The starting design is an antibody Fv modelled against a BrnT family toxin from Candidatus Roizmanbacteria.

Target: MKRLIWDDINREHIKKHGVRVKEVNEAYLNKKLVSLSYLRRIKILGTTNKGRLLAIIISQNYCVVTARDMSRKERTKYYEKFKTD

Starting design: VH: DVQLQESGPSLVKPSQTLSLTCSVTGDLNEFTIQSWIRKFPGNRLEYMGYVLYEGVTGYNPSLKSRISITRDTSKNQYYLDLNSVTTEDTATYYCANEPTGYWGQGTLVTVSA VL: DIVLTQSPATLSVTPGNSVSLSCRASQSIGGGLHWYQQKSHESPRLLIKAASTLVSGIPSRFSGSGSGTDFTLSINSVETEDFGMYFCQQYYGDPLTFGGGTKLEIK

The predicted pose of the binder on its target:
């Protein structure tokens, strides 16, 4: 699995959502739900090692655009995919 | 660099399924977007749909679930199935790698009795 | 669907002159527009990505501008190899759509 690309711009950008680089990398590596966002970005819904639910937007070149907590709708989609039956 | 080549039949009868293969050379990342586009007589382009490397698909609603796009990542091959074709499906079919903007050379498929 | 309207449908130009091709979107698409060139019997070739970014290897006489709904492809000093079809394509949202094309032909 290729690594996410970090620079000073995207590291600073995620701080305003209270998200750390370590959390994004964890959610990217753990089980995740992948879809397309507008402008052909990749949306990743994933869980940190401590259970925080993140929505991560990346470019197709693995550059992080933004990361934030999942919305209610996103959490619903995530739990539906990974619920225990 | 990415290179793409379409292959499959050039003639299909109405009501049959049109099946095409896109062979890709080059290293694709896990989030690449592979797509199918067709060009009708008269130069109209229609985006048909995509598949992500992981298998997630999205289709043009105009194709009304007649379309299926799949892939075999071990062979670097991507597939288009279009069911229940009519003469209106006669077109040149292209596969494309969206991140690079590279298209295959295209293959003309004629639907005729 | 986001409709892209290209004008003119046909543009006749003498080599050496400059031209501008128009693409108008039915709703704002930000900068989510690509320009393609397709010559006879060839596959489309990406010229401009994201409205204004020249693709590596494309001659600098090509440029793109615009955002929102109105976009322009400009060719400074047209060369004989530039004749063919030009398509805009939006990638803002699904389904992706193309304009009807502009045919650039020799005057």
């Amino acid at each position: 699995m290729k690594r996410l690309i970090w620079d000073d711009i995207n590291r600073e950008h995620i701080k305003k959502h209270g998200v750390r680089v370590k959390e994004v990398n964890e959610a990217y590596l753990n089980k995740k739900l992948v879809s397309l966002s507008y402008l052909r970005r990749i949306k990743i819904l994933g869980t940190t090692n401590k259970g925080r639910l993140l929505a991560i937007i990346i470019s197709q070149n693995y550059c992080v655009v933004t990361a934030r907590d999942m919305s209610r709708k996103e959490r619903t989609k995530y739990y539906e995919k990974f619920k225990t039956d | 660099d990415v290179q793409l080549q379409e292959s499959g039949p050039s003639l299909v009868k109405p009501s049959q399924t049109l099946s095409l293969t896109c062979s890709v050379t080059g290293d694709l990342n896990e989030f690449t977007i592979q797509s199918w586009i067709r060009k009708f007589p008269g130069n109209r382009l229609e985006y048909m749909g995509y598949v992500l490397y992981e298998g997630v698909t999205g289709y043009n609603p105009s194709l009304k679930s007649r379309i299926s796009i799949t892939r075999d990542t071990s062979k670097n091959q991507y597939y288009l199935d279009l069911n229940s074709v009519t003469t209106e499906d006669t077109a040149t079919y292209y596969c494309a790698n969206e991140p690079t903007g590279y298209w295959g050379q295209g293959t003309l498929v004629t639907v005729s009795a | 669907d986001i409709v892209l309207t290209q004008s003119p449908a046909t543009l006749s130009v003498t080599p050496g002159n400059s031209v501008s091709l128009s693409c108008r979107a039915s709703q704002s698409i930000g900068g989510g527009l690509h320009w393609y060139q397709q010559k006879s019997h060839e596959s489309p070739r990406l010229l401009i990505k994201a409205a204004s970014t020249l693709v590596s290897g494309i001659p600098s006489r090509f440029s793109g501008s615009g955002s929102g709904t109105d976009f322009t492809l400009s060719i400074n000093s047209v060369e004989t190899e530039d004749f063919g079809m030009y398509f805009c394509q939006q990638y803002y949202g699904d389904p992706l759509t193309f304009g009807g094309g502009t045919k650039l032909e020799i005057k």

Numbering runs sequentially along each chain. Binder residues are marked VH or VL, and unmarked residues are the target's. All structures and binding effects here come from computer prediction, not laboratory tests.

VH F31 rests against Y28, V34, I42, I58 and Y62, while CDR-H2 lies along strand residues V34 and L36. CDR-L3 covers Y38, L39 and R40, and R40 forms salt bridges with VH E98 and VL D94. Each trial alters the incumbent, the best design so far.

## Trial 1

VH Y53 has no steady contact, while VL Y92 touches Y38 and L39 and hydrogen-bonds to L39, backbone to backbone. How does changing Y to R at VH position 53 and Y to P at VL position 92 fare?

Result: It fares better in prediction and becomes the incumbent. VH R53 finds no steady partner. VL P92 still touches L39 but loses the backbone bond, and VL D94 loses its salt bridge. The contacts do not explain the gain.

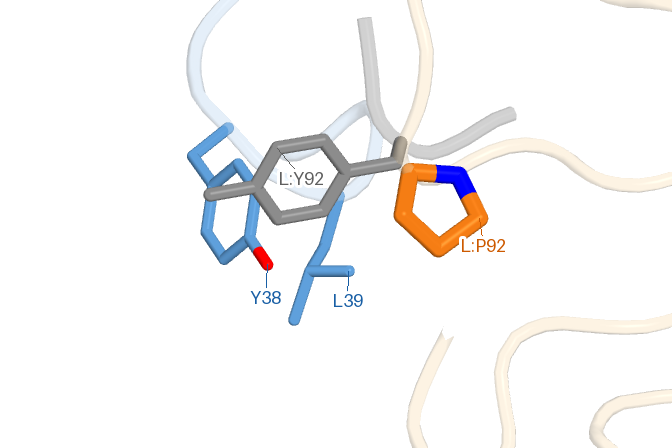
Y to P at VL position 92 near Y38 and L39, with the old side chain gray, the new orange and target residues blue. The close-ups each come from a single predicted structure, whose polar contacts are dashed; the text counts only contacts that most of the models share.

## Trial 2

VH F31 nestles among V34, I42, I58 and their neighbors, and VH I33 touches L36 and Q60. Does changing F to I at VH position 31 and I to A at VH position 33 strengthen or weaken predicted binding?

Result: It greatly weakens predicted binding, leaving no reliable pose. Shrinking both side chains together probably leaves this hydrophobic surface poorly covered.

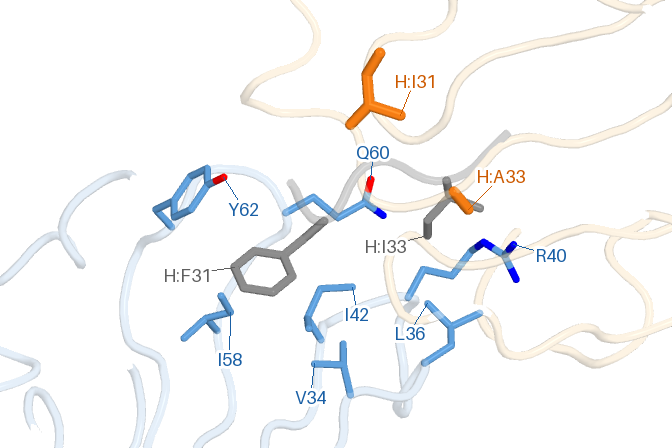
VH I31 and VH A33 overlaid on the earlier pose, near L36, I42 and Y62.

## Trial 3

VH Y50 contacts L36, and VL Y91 lies against L39 and R40. Would Y to D at VH position 50 and Y to S at VL position 91 alter binding?

Result: Yes, predicted binding is far weaker, with no convincing placement. Small polar groups probably cannot replace both rings against the target's leucines.

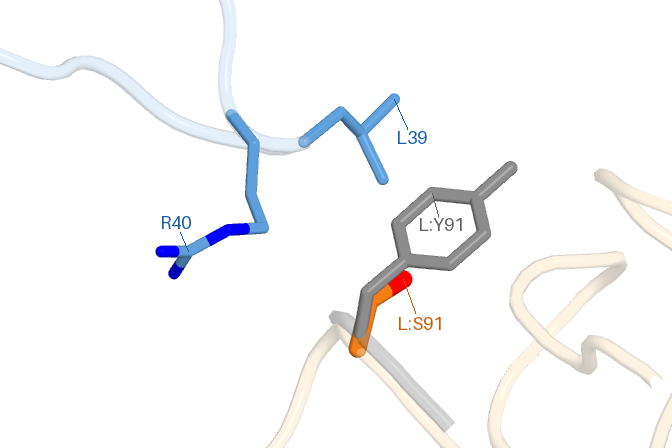
Y to S at VL position 91, overlaid on the earlier pose near L39 and R40.

## Trial 4

VH V56 grazes V34, and VL P92 touches L39. Do V to T at VH position 56 and P to Y at VL position 92 give stronger predicted binding?

Result: Yes, it appears stronger, and both changes are kept. VH T56, similar in shape to valine but bearing a hydroxyl, hydrogen-bonds to V34's backbone. VL Y92 regains its original contacts and VL D94 its salt bridge. Either change could be responsible.

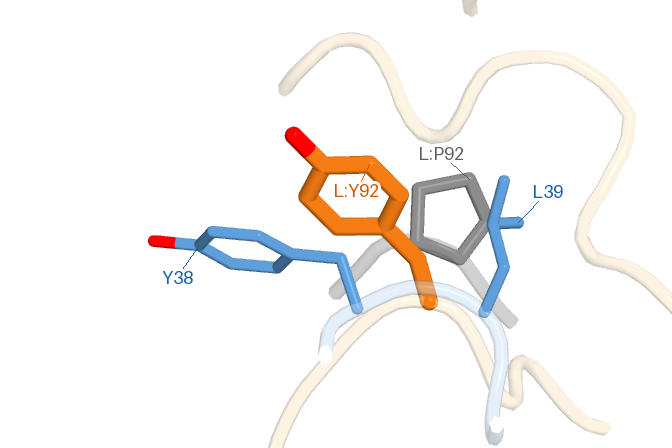
P to Y at VL position 92, beside Y38 and L39.

## Trial 5

VH Y50 touches L36 and R40, VH P99 brushes Q60, and VL Y92 covers Y38 and L39. How does the binder fare with Y to S at VH position 50, P to V at VH position 99 and Y to S at VL position 92?

Result: It fares worse in prediction. VH S50 hydrogen-bonds to R40, VH V99 touches R40, and VL S92 bonds to Y38. These gains apparently cannot offset lost leucine packing and the R40 bonds lost by VH Y47 and VL D94.

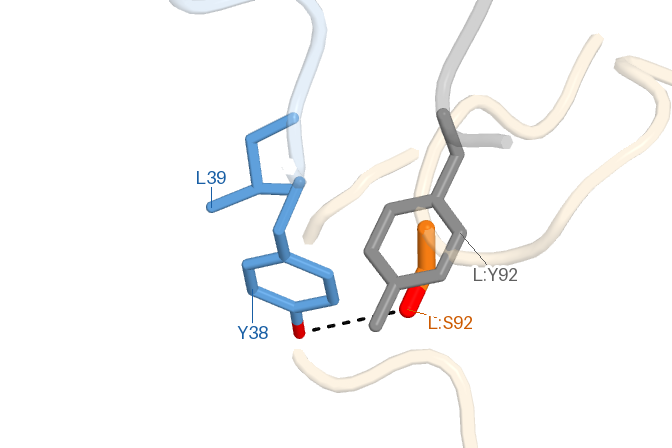
Y to S at VL position 92, near Y38 and L39.

## Trial 6

VH Y50 and VL L96 flank R40, and VL Y92 bonds to L39's backbone. Do Y to R at VH position 50, Y to N at VL position 92 and L to Y at VL position 96 strengthen or weaken binding?

Result: They are predicted to weaken it greatly. VH R50, VL N92 and VL Y96 still touch L36, L39 and R40 respectively, but the bonds from VH Y47, VH T56, VL position 92 and VL D94 vanish. Added positive charge near R40 may contribute.

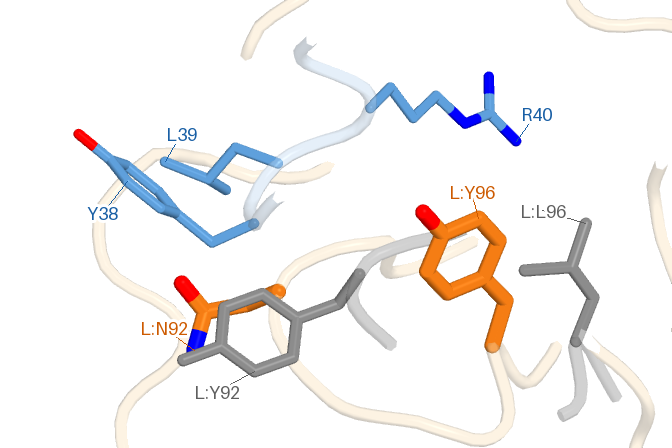
VL N92 and VL Y96 near Y38, L39 and R40.

## Trial 7

VH E30 touches M1, VH L52 touches V34 and L36, and VL Y92 meets Y38 and L39. Would E to W at VH position 30, L to T at VH position 52 and Y to M at VL position 92 alter binding?

Result: Yes, predicted binding is weaker, in a different pose. VH W30 reaches I9, H13 and V65, VH T52 meets R41, and VL M92 has no steady partner. The shift obscures individual effects.

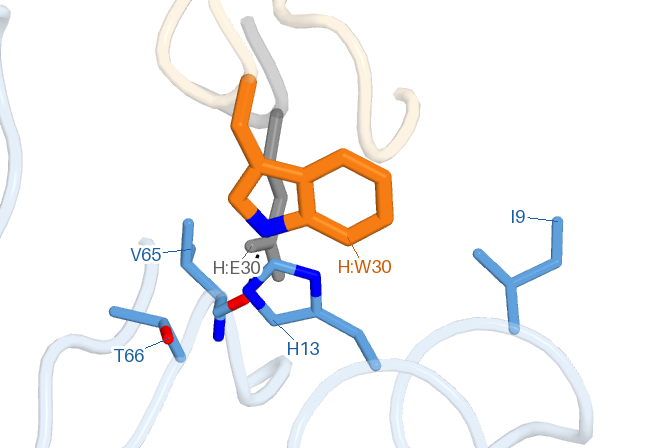
E to W at VH position 30 near I9, H13 and V65, with the old binder overlaid on the new pose.

## Trial 8

VH E54 touches V34, and VH T56 bonds to its backbone. Do E to I at VH position 54 and T to V at VH position 56 give stronger predicted binding?

Result: No, it appears comparable, so the incumbent stays. Both new side chains lie against V34, where hydrophobic contact may offset the lost hydrogen bond.

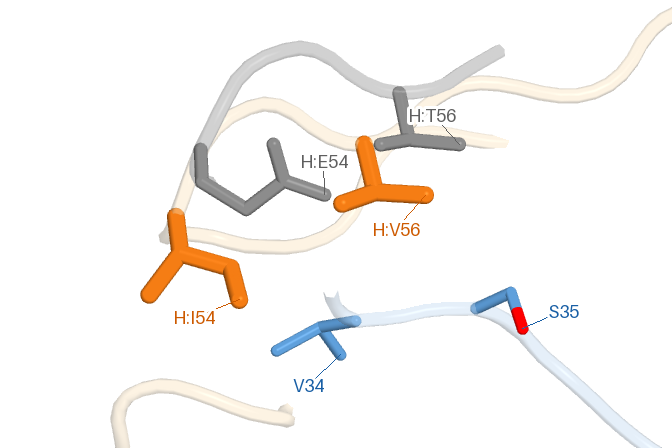
VH I54 and VH V56 beside V34 and S35.

## Trial 9

VH F31 occupies the patch around I42, and VL Y91 touches L39 and R40. How do F to W at VH position 31 and Y to Q at VL position 91 fare?

Result: Predicted binding is about equal, and neither is kept. VH W31 fits the patch and hydrogen-bonds to Y28. VL Q91 retains only R40, and VH T56 loses its bond, so gains and losses may cancel.

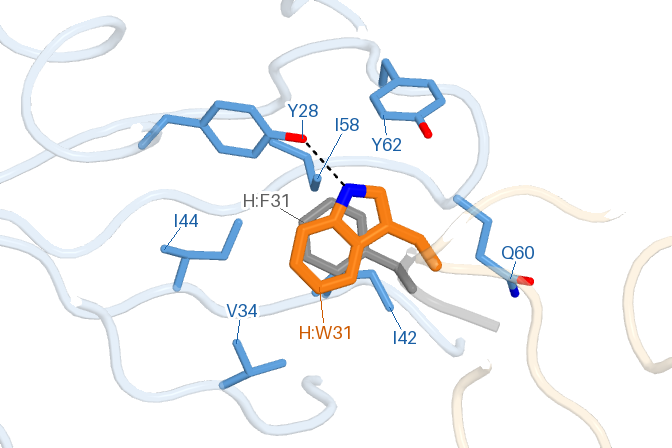
F to W at VH position 31, among Y28, V34, I42 and Y62.

## Trial 10

VH E30 touches M1, VH E54 touches V34, and VL Y92 covers Y38 and L39. Do E to Y at VH position 30, E to V at VH position 54 and Y to L at VL position 92 strengthen or weaken binding?

Result: They are predicted to strengthen it, giving a new incumbent. Each keeps its predecessor's contacts, while VH F31 and VL Y91 gain backbone bonds to Q60 and L39. Uncharged side chains plausibly suit nonpolar M1 and V34 better, though no change is isolated.

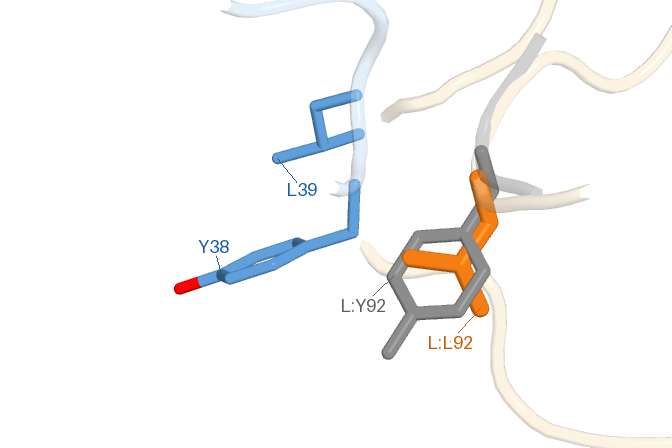
Y to L at VL position 92, beside Y38 and L39.

## Trial 11

VH L52 spans V34, S35 and L36, and VL I29 skims L39. Would L to T at VH position 52 and I to T at VL position 29 alter binding?

Result: Yes, predicted binding is far weaker, without a dependable pose. Threonine may cover the strand poorly, or the VL change may unsettle its loop.

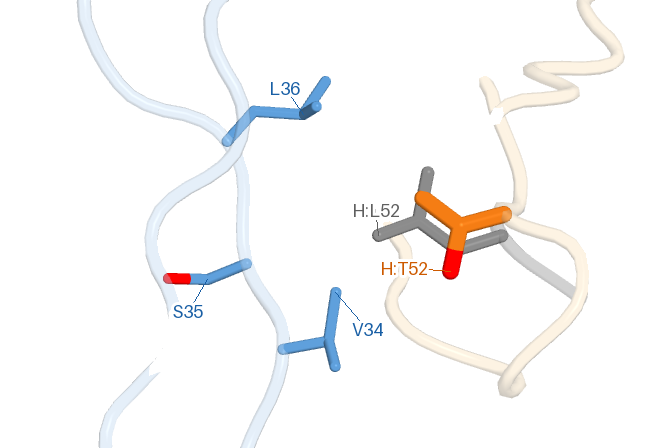
L to T at VH position 52, overlaid on the earlier pose near V34, S35 and L36.

## Trial 12

VH E98 pairs with R40, while VL Y91 touches L39 and R40 and bonds to L39's backbone. Do E to M at VH position 98 and Y to I at VL position 91 give stronger predicted binding?

Result: No, it appears far weaker. Both replacements only graze the target, and the salt bridge and backbone bond disappear. Losing a countercharge for R40 is probably part of the cost.

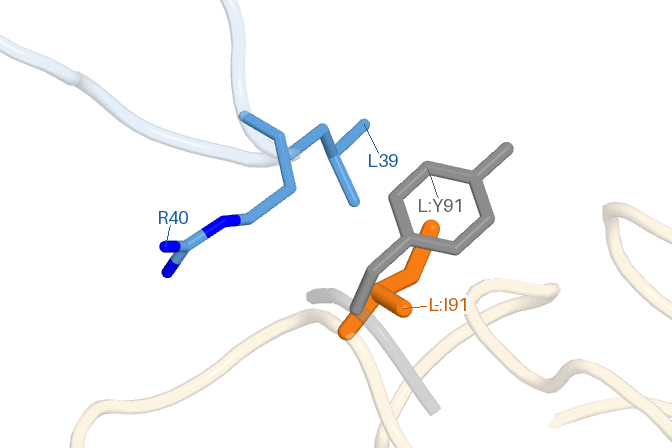
Y to I at VL position 91, near L39 and R40.

## Trial 13

VH T56 bonds to V34's backbone, and VL L92 covers Y38 and L39. How do T to V at VH position 56 and L to Y at VL position 92 fare?

Result: They fare far worse in prediction. VL Y92 keeps the contacts, but VH V56 merely brushes V34, and VH F31 loses its Q60 bond. Both residues appear in earlier incumbents, and the contacts hardly explain so large a drop.

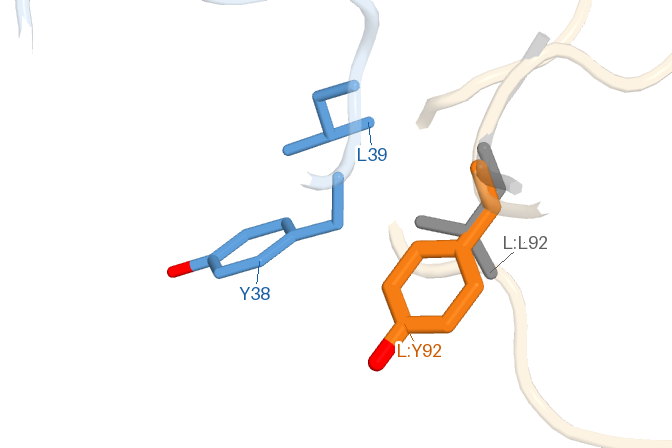
L to Y at VL position 92, beside Y38 and L39.

## Trial 14

VH N29 bonds to Q60 and Y62, VH F31 fills its patch, and VL L92 covers Y38 and L39. Do N to I at VH position 29, F to V at VH position 31 and L to V at VL position 92 strengthen or weaken binding?

Result: Neither; predicted binding stays about the same, and the incumbent remains. VH V31 touches I42, Q60 and Y62, while VL V92 makes only slight contact. Backbone bonds from VH I29 to K2 and VH V31 to Q60 may compensate for reduced packing.

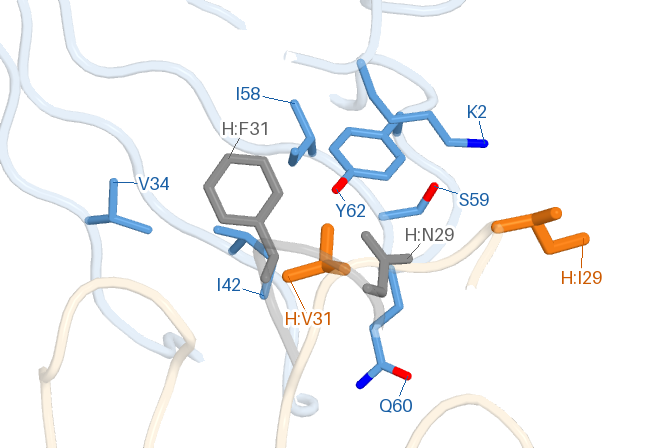
VH V31 and VH I29 near K2, I42, Q60 and Y62.

## Trial 15

VH L52 lies along V34 to L36, and VL Y91 holds L39 and R40. Would L to Y at VH position 52 and Y to R at VL position 91 alter binding?

Result: Yes, predicted binding is far weaker, and no trustworthy pose emerges. The ring may crowd the strand, or the new arginine may repel R40.

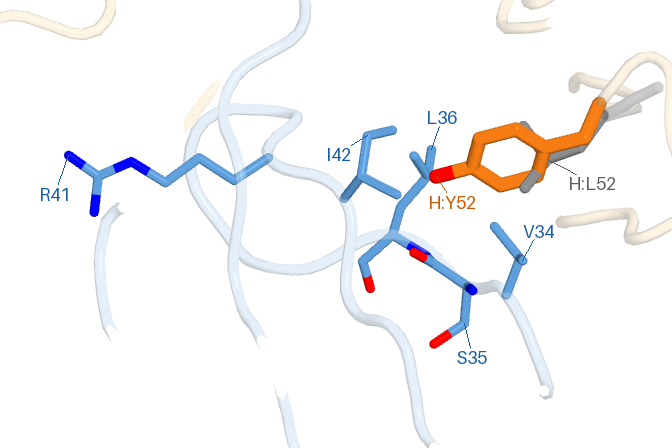
L to Y at VH position 52, overlaid on the earlier pose near V34, L36 and I42.

## What does this target want?

The best design comes from trial 10 and is predicted to bind far better than the start, with a confidently modelled interface. It carries VH Y30, VH R53, VH V54, VH T56 and VL L92.

Final design: VH: DVQLQESGPSLVKPSQTLSLTCSVTGDLNYFTIQSWIRKFPGNRLEYMGYVLRVGTTGYNPSLKSRISITRDTSKNQYYLDLNSVTTEDTATYYCANEPTGYWGQGTLVTVSA VL: DIVLTQSPATLSVTPGNSVSLSCRASQSIGGGLHWYQQKSHESPRLLIKAASTLVSGIPSRFSGSGSGTDFTLSINSVETEDFGMYFCQQYLGDPLTFGGGTKLEIK

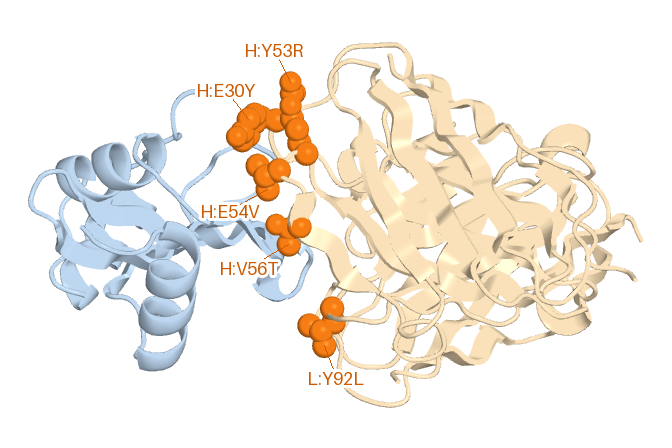
The final complex, with the target pale blue, the binder pale orange and side chains differing from the start as orange spheres.

The predictions favor surrounding R40 with acidic VH E98 and VL D94, hydrogen-bonding VH Y47, and the rings of VH Y50 and VL Y91. Along V34 to L36 they favor hydrophobic VH L52 and VH V54, with VH T56 bonding to the backbone. Leucine at VL position 92 suits Y38 and L39. The patch around I42 accommodates F or W at VH position 31, and even V with accompanying changes.

The predictions argue against replacing VH Y50, VH L52 or VH E98, adding positive charge near R40, or shrinking VH positions 31 and 33 together. Because every trial combines changes, these preferences remain inferences.